The target is a protein-tyrosine-phosphatase from Lactobacillaceae.

Target sequence: MKKVIFVCLGNICRSPMAEMMFDDLLQKNNLQSEFSVSSMATANYEIGNSPHPGAIAELKKHSIPLVAHQAQQITADDIAAADIVIGMDDQNIIDLKNIAPAGMSEKIKQAYDITGSSRAIKNPWYDHRFDRTFSELSEVLPLWLKDLQ

Starting minibinder sequence: GAREELEKLLKALKKLAPPKGYKALKKQLKKYYKLRQKIAKSKSKKEIKKLRKQAYKDSYKISNLLAKVFKDAPDELEIIYKKMLRFMKALQNQ

Co-folded model of the target and the binder:
Amino acid sequence: MKKVIFVCLGNICRSPMAEMMFDDLLQKNNLQSEFSVSSMATANYEIGNSPHPGAIAELKKHSIPLVAHQAQQITADDIAAADIVIGMDDQNIIDLKNIAPAGMSEKIKQAYDITGSSRAIKNPWYDHRFDRTFSELSEVLPLWLKDLQ
Amino acid sequence: GAREELEKLLKALKKLAPPKGYKALKKQLKKYYKLRQKIAKSKSKKEIKKLRKQAYKDSYKISNLLAKVFKDAPDELEIIYKKMLRFMKALQNQ
């Protein structure tokens, strides 16, 4: 069983969307027994909060099953236990590498790395472009699933 | 610190947002800042839990205001976003 952690700044927009969309992909491909999927934040300001209503609305628009979720902050132990940690932007990667135990930075990836791009998935919290986030995650998540099999 | 980053953010908002949008964002950002100061100073788990619930509601208002005020001004919003990140990081590090 491979343990996958999606990470963004607050764990209320991008990473919960990634978690629920990846879980949906696993179910549609009969792979739910092969993976453990979760999402976490680099920062502490949203701990305990549910996903942003804009993220929930976008997932519902696309018929993605929702999973109960509360924002949680990633720890060094979480990184150590994971097979892969996927951040959304450059700052996520910097923060994750600073949190990670020594020698464990290789499992830390940025979402668009799978395409060969340095592109970031921008935070929809400030512009409400949850449609952009959904489109970007729809592009990269199937590629990550293929790579992790 | 967080106060200095708030003042830089407010200065940018005054320049880049329409007057009504600036006034609304200033009010909510100052309220949010005060809540985060109370959280940082509190030693009560019960008080912290209550204040975090209020901070989430105020943060949600700020998110809605930013999206509305800058709907057709993505370049200006990018400038504000970078300053918001510095402010939020300063709040975390206090």

Every structure and outcome below is a computed prediction rather than a measurement.

Q: I only have budget for variants predicted to improve binding. Does the binder swap Asp58Pro qualify?

A: It qualifies; predicted binding goes up sharply. Neither aspartate nor proline at this position in binder helix 3 makes steady contact with the target. Elsewhere, binder Glu78 gains packing against target Tyr126, while binder Tyr56 loses a hydrogen bond to the backbone of target Ser50. These small shifts do not explain so large a gain, though proline may alter how the helix sits. Asp58Pro is carried forward into the working design.

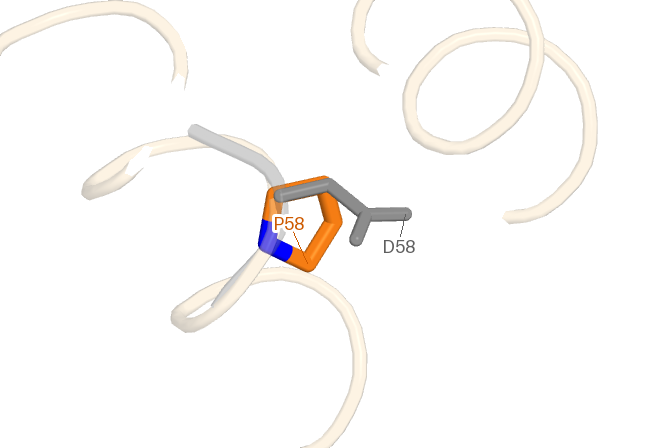
Asp58Pro, with the old side chain gray and the new one orange; target residues, blue in close-ups, are too distant to be drawn here. In every panel, a dashed line is a polar contact in that particular model; a bond that most other predictions lack is treated as absent in the text.

Q: Is Lys89Arg predicted to be deleterious to binding?

A: Yes, severely deleterious. In binder helix 4, Lys89 hydrogen-bonds to target Tyr45 through its own backbone. With arginine, no reliable pose is found for the complex. Arginine keeps both the backbone and the positive charge, so this contact does not account for the loss. The working design keeps Lys89.

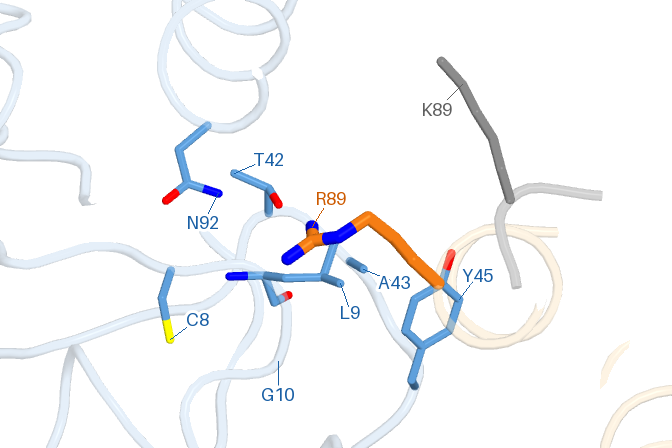
Lys89Arg laid onto the working design's pose, near target Leu9, Ala43 and Tyr45.

Q: Does the Tyr81Val variant enhance predicted binding to the target?

A: No, it greatly reduces predicted binding. Tyr81, in binder helix 4, hydrogen-bonds to target Asn123 and lies against both that residue and target Tyr126. The valine variant cannot be placed with confidence. Valine may be too short to reach this target loop, and its branching next to the backbone is a poor fit for a helix. Tyr81 stays.

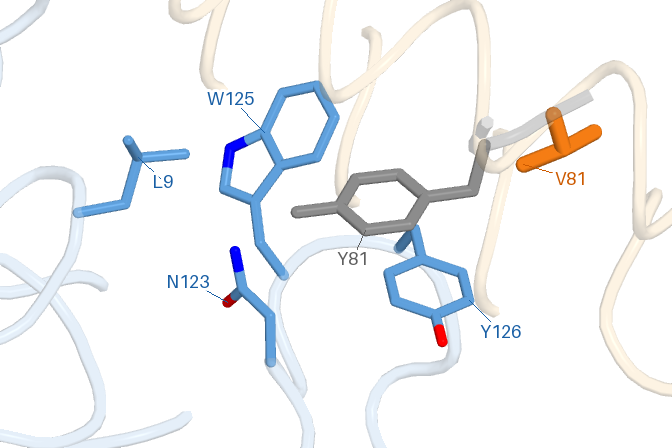
Tyr81Val laid onto the working design's pose, with target Asn123, Trp125 and Tyr126.

Q: In the computational model, does Tyr60Asp tighten or loosen the complex?

A: It loosens the modelled complex considerably. Tyr60, in binder helix 3, rests against target His52 and Pro53, whereas aspartate leaves the binder's placement uncertain. A short, charged side chain probably covers these two rings poorly and is costly to withdraw from water. The swap is dropped.

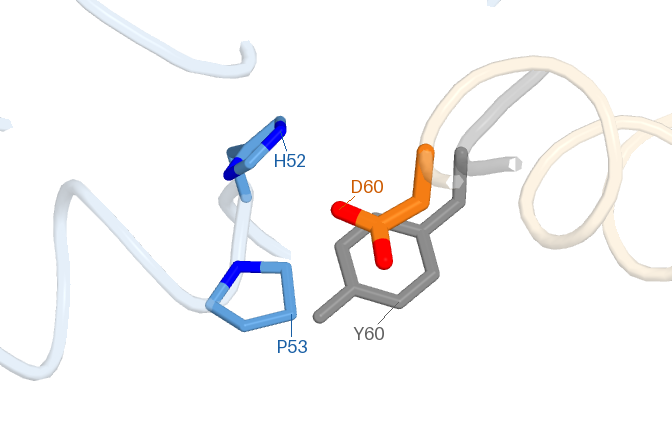
Tyr60Asp beside target His52 and Pro53.

Q: I would be grateful to learn whether the Glu78Val variant is expected to keep, gain or lose binding.

A: It is likely to lose a great deal of binding. From binder helix 4, Glu78 forms a salt bridge with target Lys122 and both hydrogen-bonds to and leans on target Tyr126. No dependable complex emerges with valine. Its side chain can make neither polar interaction, but the harm could also come from putting a branched, greasy residue at a polar spot on the helix. The working design retains Glu78.

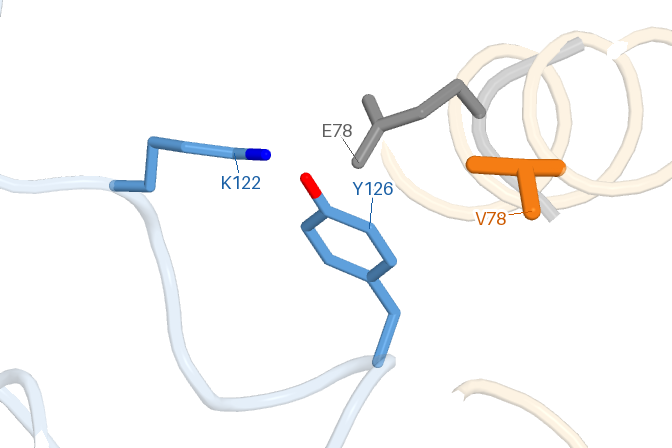
Glu78Val laid onto the working design's pose, with target Lys122 and Tyr126.

Q: Good or bad for predicted binding: Ala67Tyr?

A: Neither good nor bad. Ala67, in binder helix 3, shares a backbone-to-backbone hydrogen bond with target Tyr126 and touches target Asp127 and His128. Tyrosine preserves all of this, although binder Asn64 loses its hydrogen bond to target His128. The ring appears to fit without finding a new partner. Ala67 stays.

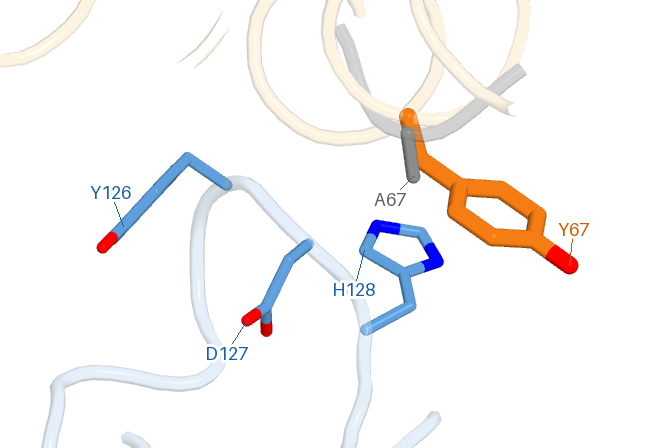
Ala67Tyr with target Tyr126, Asp127 and His128.

Q: My budget covers only predicted improvements in binding. Does Met88Ile qualify?

A: It doesn't; predicted binding goes down steeply. Met88, in binder helix 4, nestles against target Tyr45 and also hydrogen-bonds to it through the binder backbone. Isoleucine yields no trustworthy pose. Both residues are hydrophobic, so shape is the likely difference: flexible methionine can bend along an aromatic ring, while isoleucine is shorter and bulky near the backbone. Met88 remains.

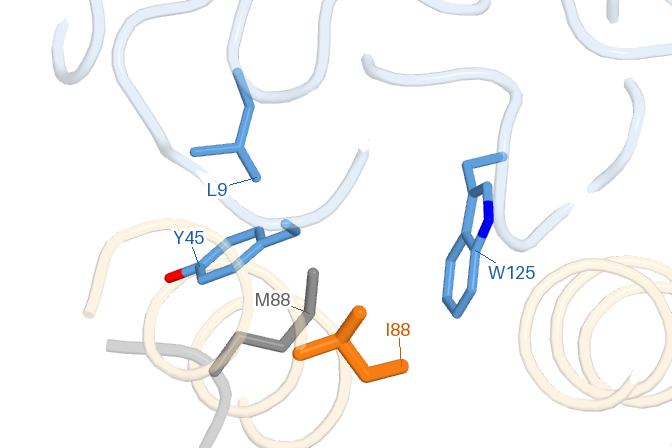
Met88Ile laid onto the working design's pose, with target Leu9, Tyr45 and Trp125.

Q: Is Ser59Val expected to be deleterious to binding?

A: Yes, strongly so. The hydroxyl of Ser59, in binder helix 3, hydrogen-bonds to target Glu46. With valine, the prediction no longer settles on a clear complex. Valine's side chain cannot donate that bond, and it would probably push methyl groups toward a charged carboxylate. The working design keeps Ser59.

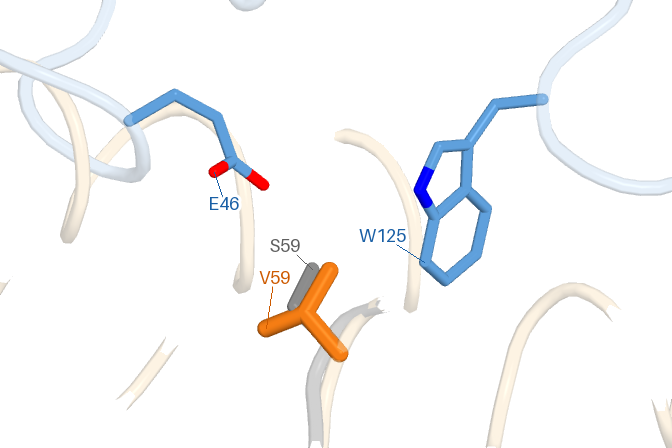
Ser59Val laid onto the working design's pose, with target Glu46 and Trp125.

Q: Does the Leu77Tyr variant enhance modelled binding?

A: No, it reduces modelled binding by a wide margin. At this site in binder helix 4, leucine and tyrosine both touch target Tyr126 and Asp127, but the surroundings change. Binder Met84 and Leu85 now meet target Tyr126, and binder Arg52 meets target Asn44. Meanwhile, binder Leu66 loses contact with target Trp125, and binder Glu78 loses its hydrogen bond and packing with target Tyr126. The larger ring seems to force a poorer arrangement, for which the new contacts do not compensate. Leu77 stays.

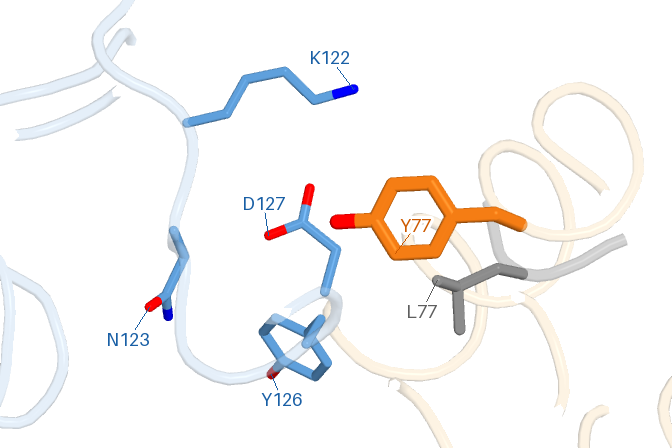
Leu77Tyr with target Lys122, Asn123, Tyr126 and Asp127.

Q: Does Tyr60Leu tighten or loosen the modelled complex?

A: It tightens the modelled complex. Leucine in binder helix 3 covers target His52 and Pro53, as tyrosine does. One turn away, binder Tyr56 gains packing against target Ile12 and Glu46 and recovers its hydrogen bond to the backbone of target Ser50. Taken with the aspartate result, this suggests that the site favors nonpolar surface, and that a more compact side chain lets its neighbor settle in. Tyr60Leu is carried forward, making the working design Asp58Pro/Tyr60Leu.

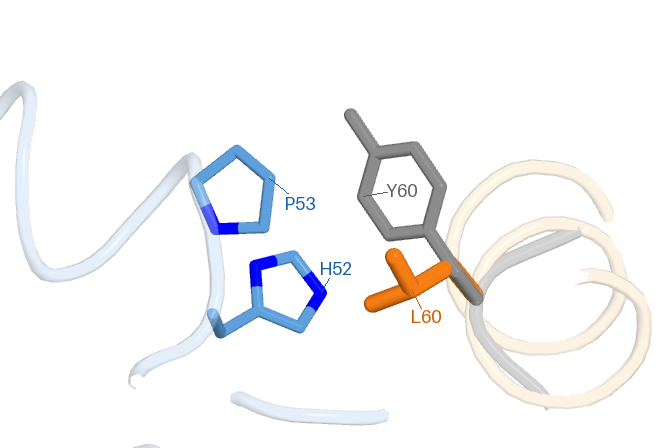
Tyr60Leu beside target His52 and Pro53.

Q: Could you tell me whether Ala67Tyr, made in this working design, is expected to keep, gain or lose binding?

A: It is likely to keep it. Once again, either binder residue makes the backbone hydrogen bond with target Tyr126 and sits against target Asp127 and His128. A bond between backbones can survive a large change of side chain, which may explain the tolerance. The swap is not adopted.

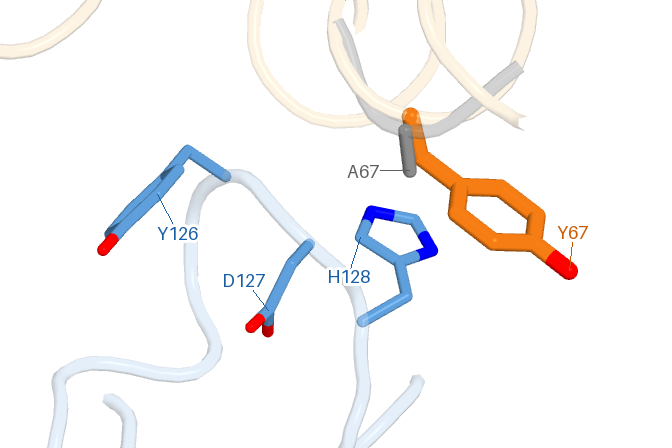
Ala67Tyr alongside target Tyr126, Asp127 and His128.

Q: Good or bad for computed binding: Tyr81Glu?

A: Neither; computed binding is about the same. In the working design, binder Tyr81 hydrogen-bonds to target Asn123 and contacts target Trp125 and Tyr126. Glutamate keeps only the last of these. Binder Met84 gains contact with target Tyr126, while binder Glu78 loses its hold on that ring and its salt bridge with target Lys122.

The contacts do not readily explain why these losses cost so little. Glutamate is longer than valine and better suited to a helix, but the two swaps are made in different working designs, so the comparison is loose. Tyr81 is retained.

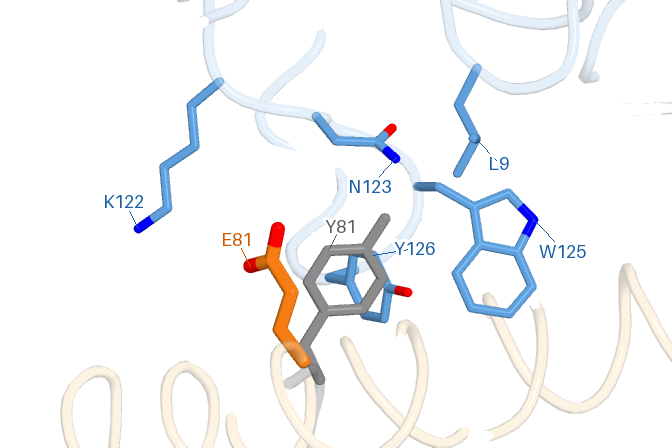
Tyr81Glu with target Lys122, Asn123, Trp125 and Tyr126.

Q: I can only afford variants expected to bind better. Does Lys89Arg qualify in the present working design?

A: It doesn't; predicted binding is flat. Arginine in binder helix 4 makes the same backbone hydrogen bond to target Tyr45 as lysine. This swap is very damaging alongside binder Tyr60 yet neutral alongside Leu60, perhaps because a better-seated interface absorbs small disturbances. A swap's outcome can depend on the design that receives it. Lys89 stays.

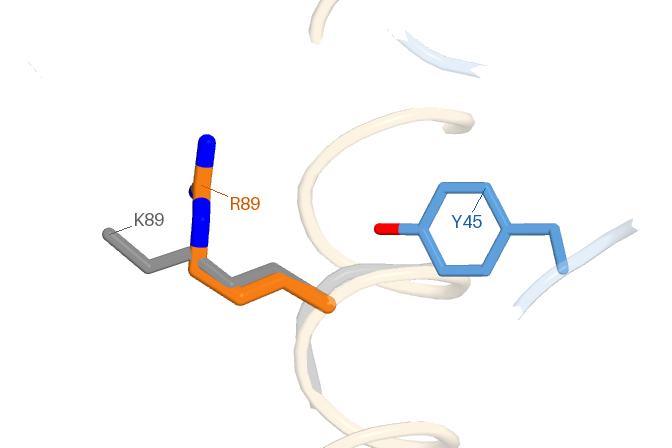
Lys89Arg beside target Tyr45.

Q: Is Ile62Val deleterious to predicted binding?

A: Yes, highly deleterious. Ile62, in binder helix 3, presses against target Trp125, and with valine the binder has no convincing placement. Valine is similarly branched and just one carbon smaller, which suggests that reaching the tryptophan ring takes the full length of isoleucine. The working design keeps Ile62.

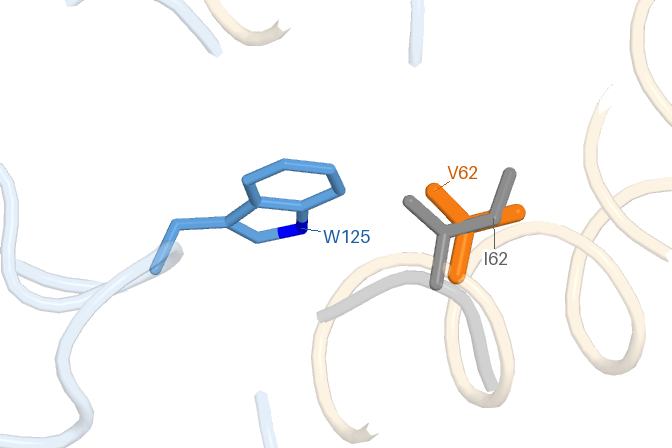
Ile62Val laid onto the working design's pose, with target Trp125.

Q: Is the Ala67Ser variant predicted to enhance binding?

A: No, predicted binding is essentially unaltered. Serine in binder helix 3 keeps alanine's contacts with target Tyr126, Asp127 and His128, and adds a hydrogen bond to that histidine. The new bond may merely replace one that each partner would otherwise make with water. Ala67 remains.

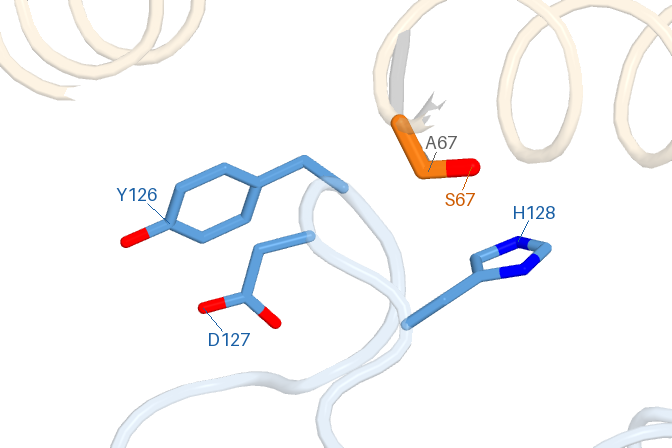
Ala67Ser with target Tyr126, Asp127 and His128.

Q: In the model, does Ser63Val tighten or loosen the complex?

A: It loosens the modelled complex drastically. Ser63, in binder helix 3, hydrogen-bonds to target His52, His128 and the backbone of Trp125. It also lies against that tryptophan, and its own backbone bonds to target His128. Valine gives no reliable bound arrangement, probably because it removes the hydroxyl at the center of this network and adds bulk in a confined polar site. Ser63 stays.

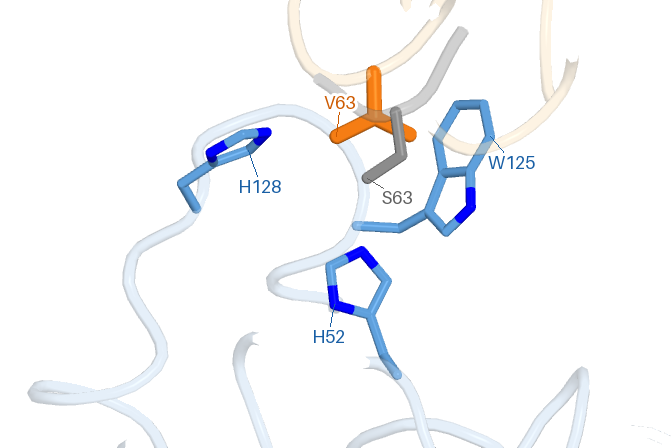
Ser63Val among target His52, Trp125 and His128.

Q: I would be glad to know whether the Ser59Asn variant is expected to keep, gain or lose binding.

A: It is likely to lose binding. Asparagine in binder helix 3 preserves serine's hydrogen bond to target Glu46 and adds a hydrogen bond and packing with target Trp125. Binder Tyr81 also gains packing against target Asn123. Binder Tyr56, however, stops resting against target Ile12, Glu46 and Ser50, though it gains a hydrogen bond to the backbone of target Pro51. The longer side chain may displace this tyrosine, costing more than the new bonds return. The working design keeps Ser59.

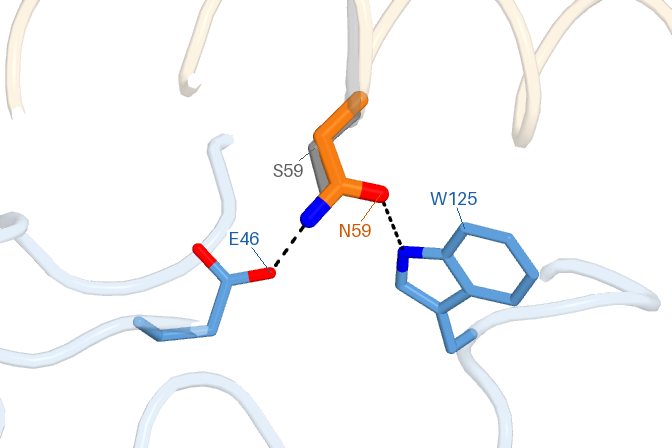
Ser59Asn with target Glu46 and Trp125.

The best design overall is Asp58Pro/Tyr60Leu, which has a confidently modelled interface and is predicted to bind far better than the start.

Final sequence: GAREELEKLLKALKKLAPPKGYKALKKQLKKYYKLRQKIAKSKSKKEIKKLRKQAYKPSLKISNLLAKVFKDAPDELEIIYKKMLRFMKALQNQ

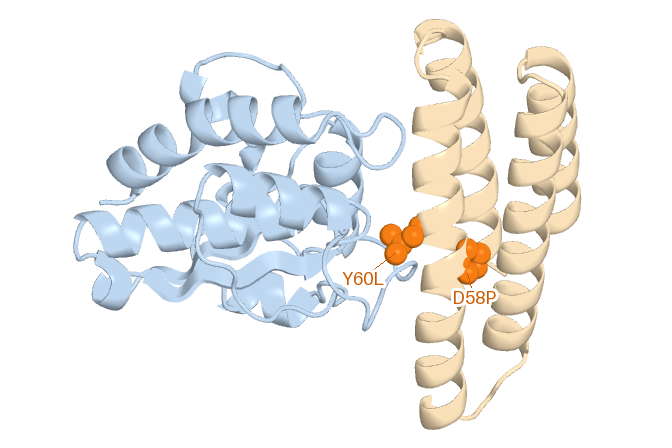
The whole final complex, with the target pale blue, the binder pale orange and the Asp58Pro/Tyr60Leu side chains as orange spheres.

The predictions favor a binder whose helices 3 and 4 fit closely shaped nonpolar side chains against the target's rings. Binder Ile62 meets target Trp125, binder Leu77 meets target Tyr126, and binder Met88 meets target Tyr45. Shortening the first, enlarging the second or branching the third carries a large predicted cost. Over target His52 and Pro53, binder position 60 does better with leucine than with tyrosine, and poorly with aspartate.

Between these patches, the predictions favor small polar residues: binder Ser59 for target Glu46, and binder Ser63 for target His52, His128 and the Trp125 backbone. Room for binder Tyr56 to lie against target Ile12 and Glu46 also appears useful. Proline is strongly preferred to aspartate at binder position 58, despite making no steady target contact.

Glutamate suits binder position 78, although its salt bridge does not seem indispensable. In the final design, binder position 67 accepts alanine, serine or tyrosine, position 81 tyrosine or glutamate, and position 89 lysine or arginine. The predictions argue against valine at binder positions 59, 62, 63, 78 and 81, and against larger side chains that add contacts at the expense of their neighbors' packing.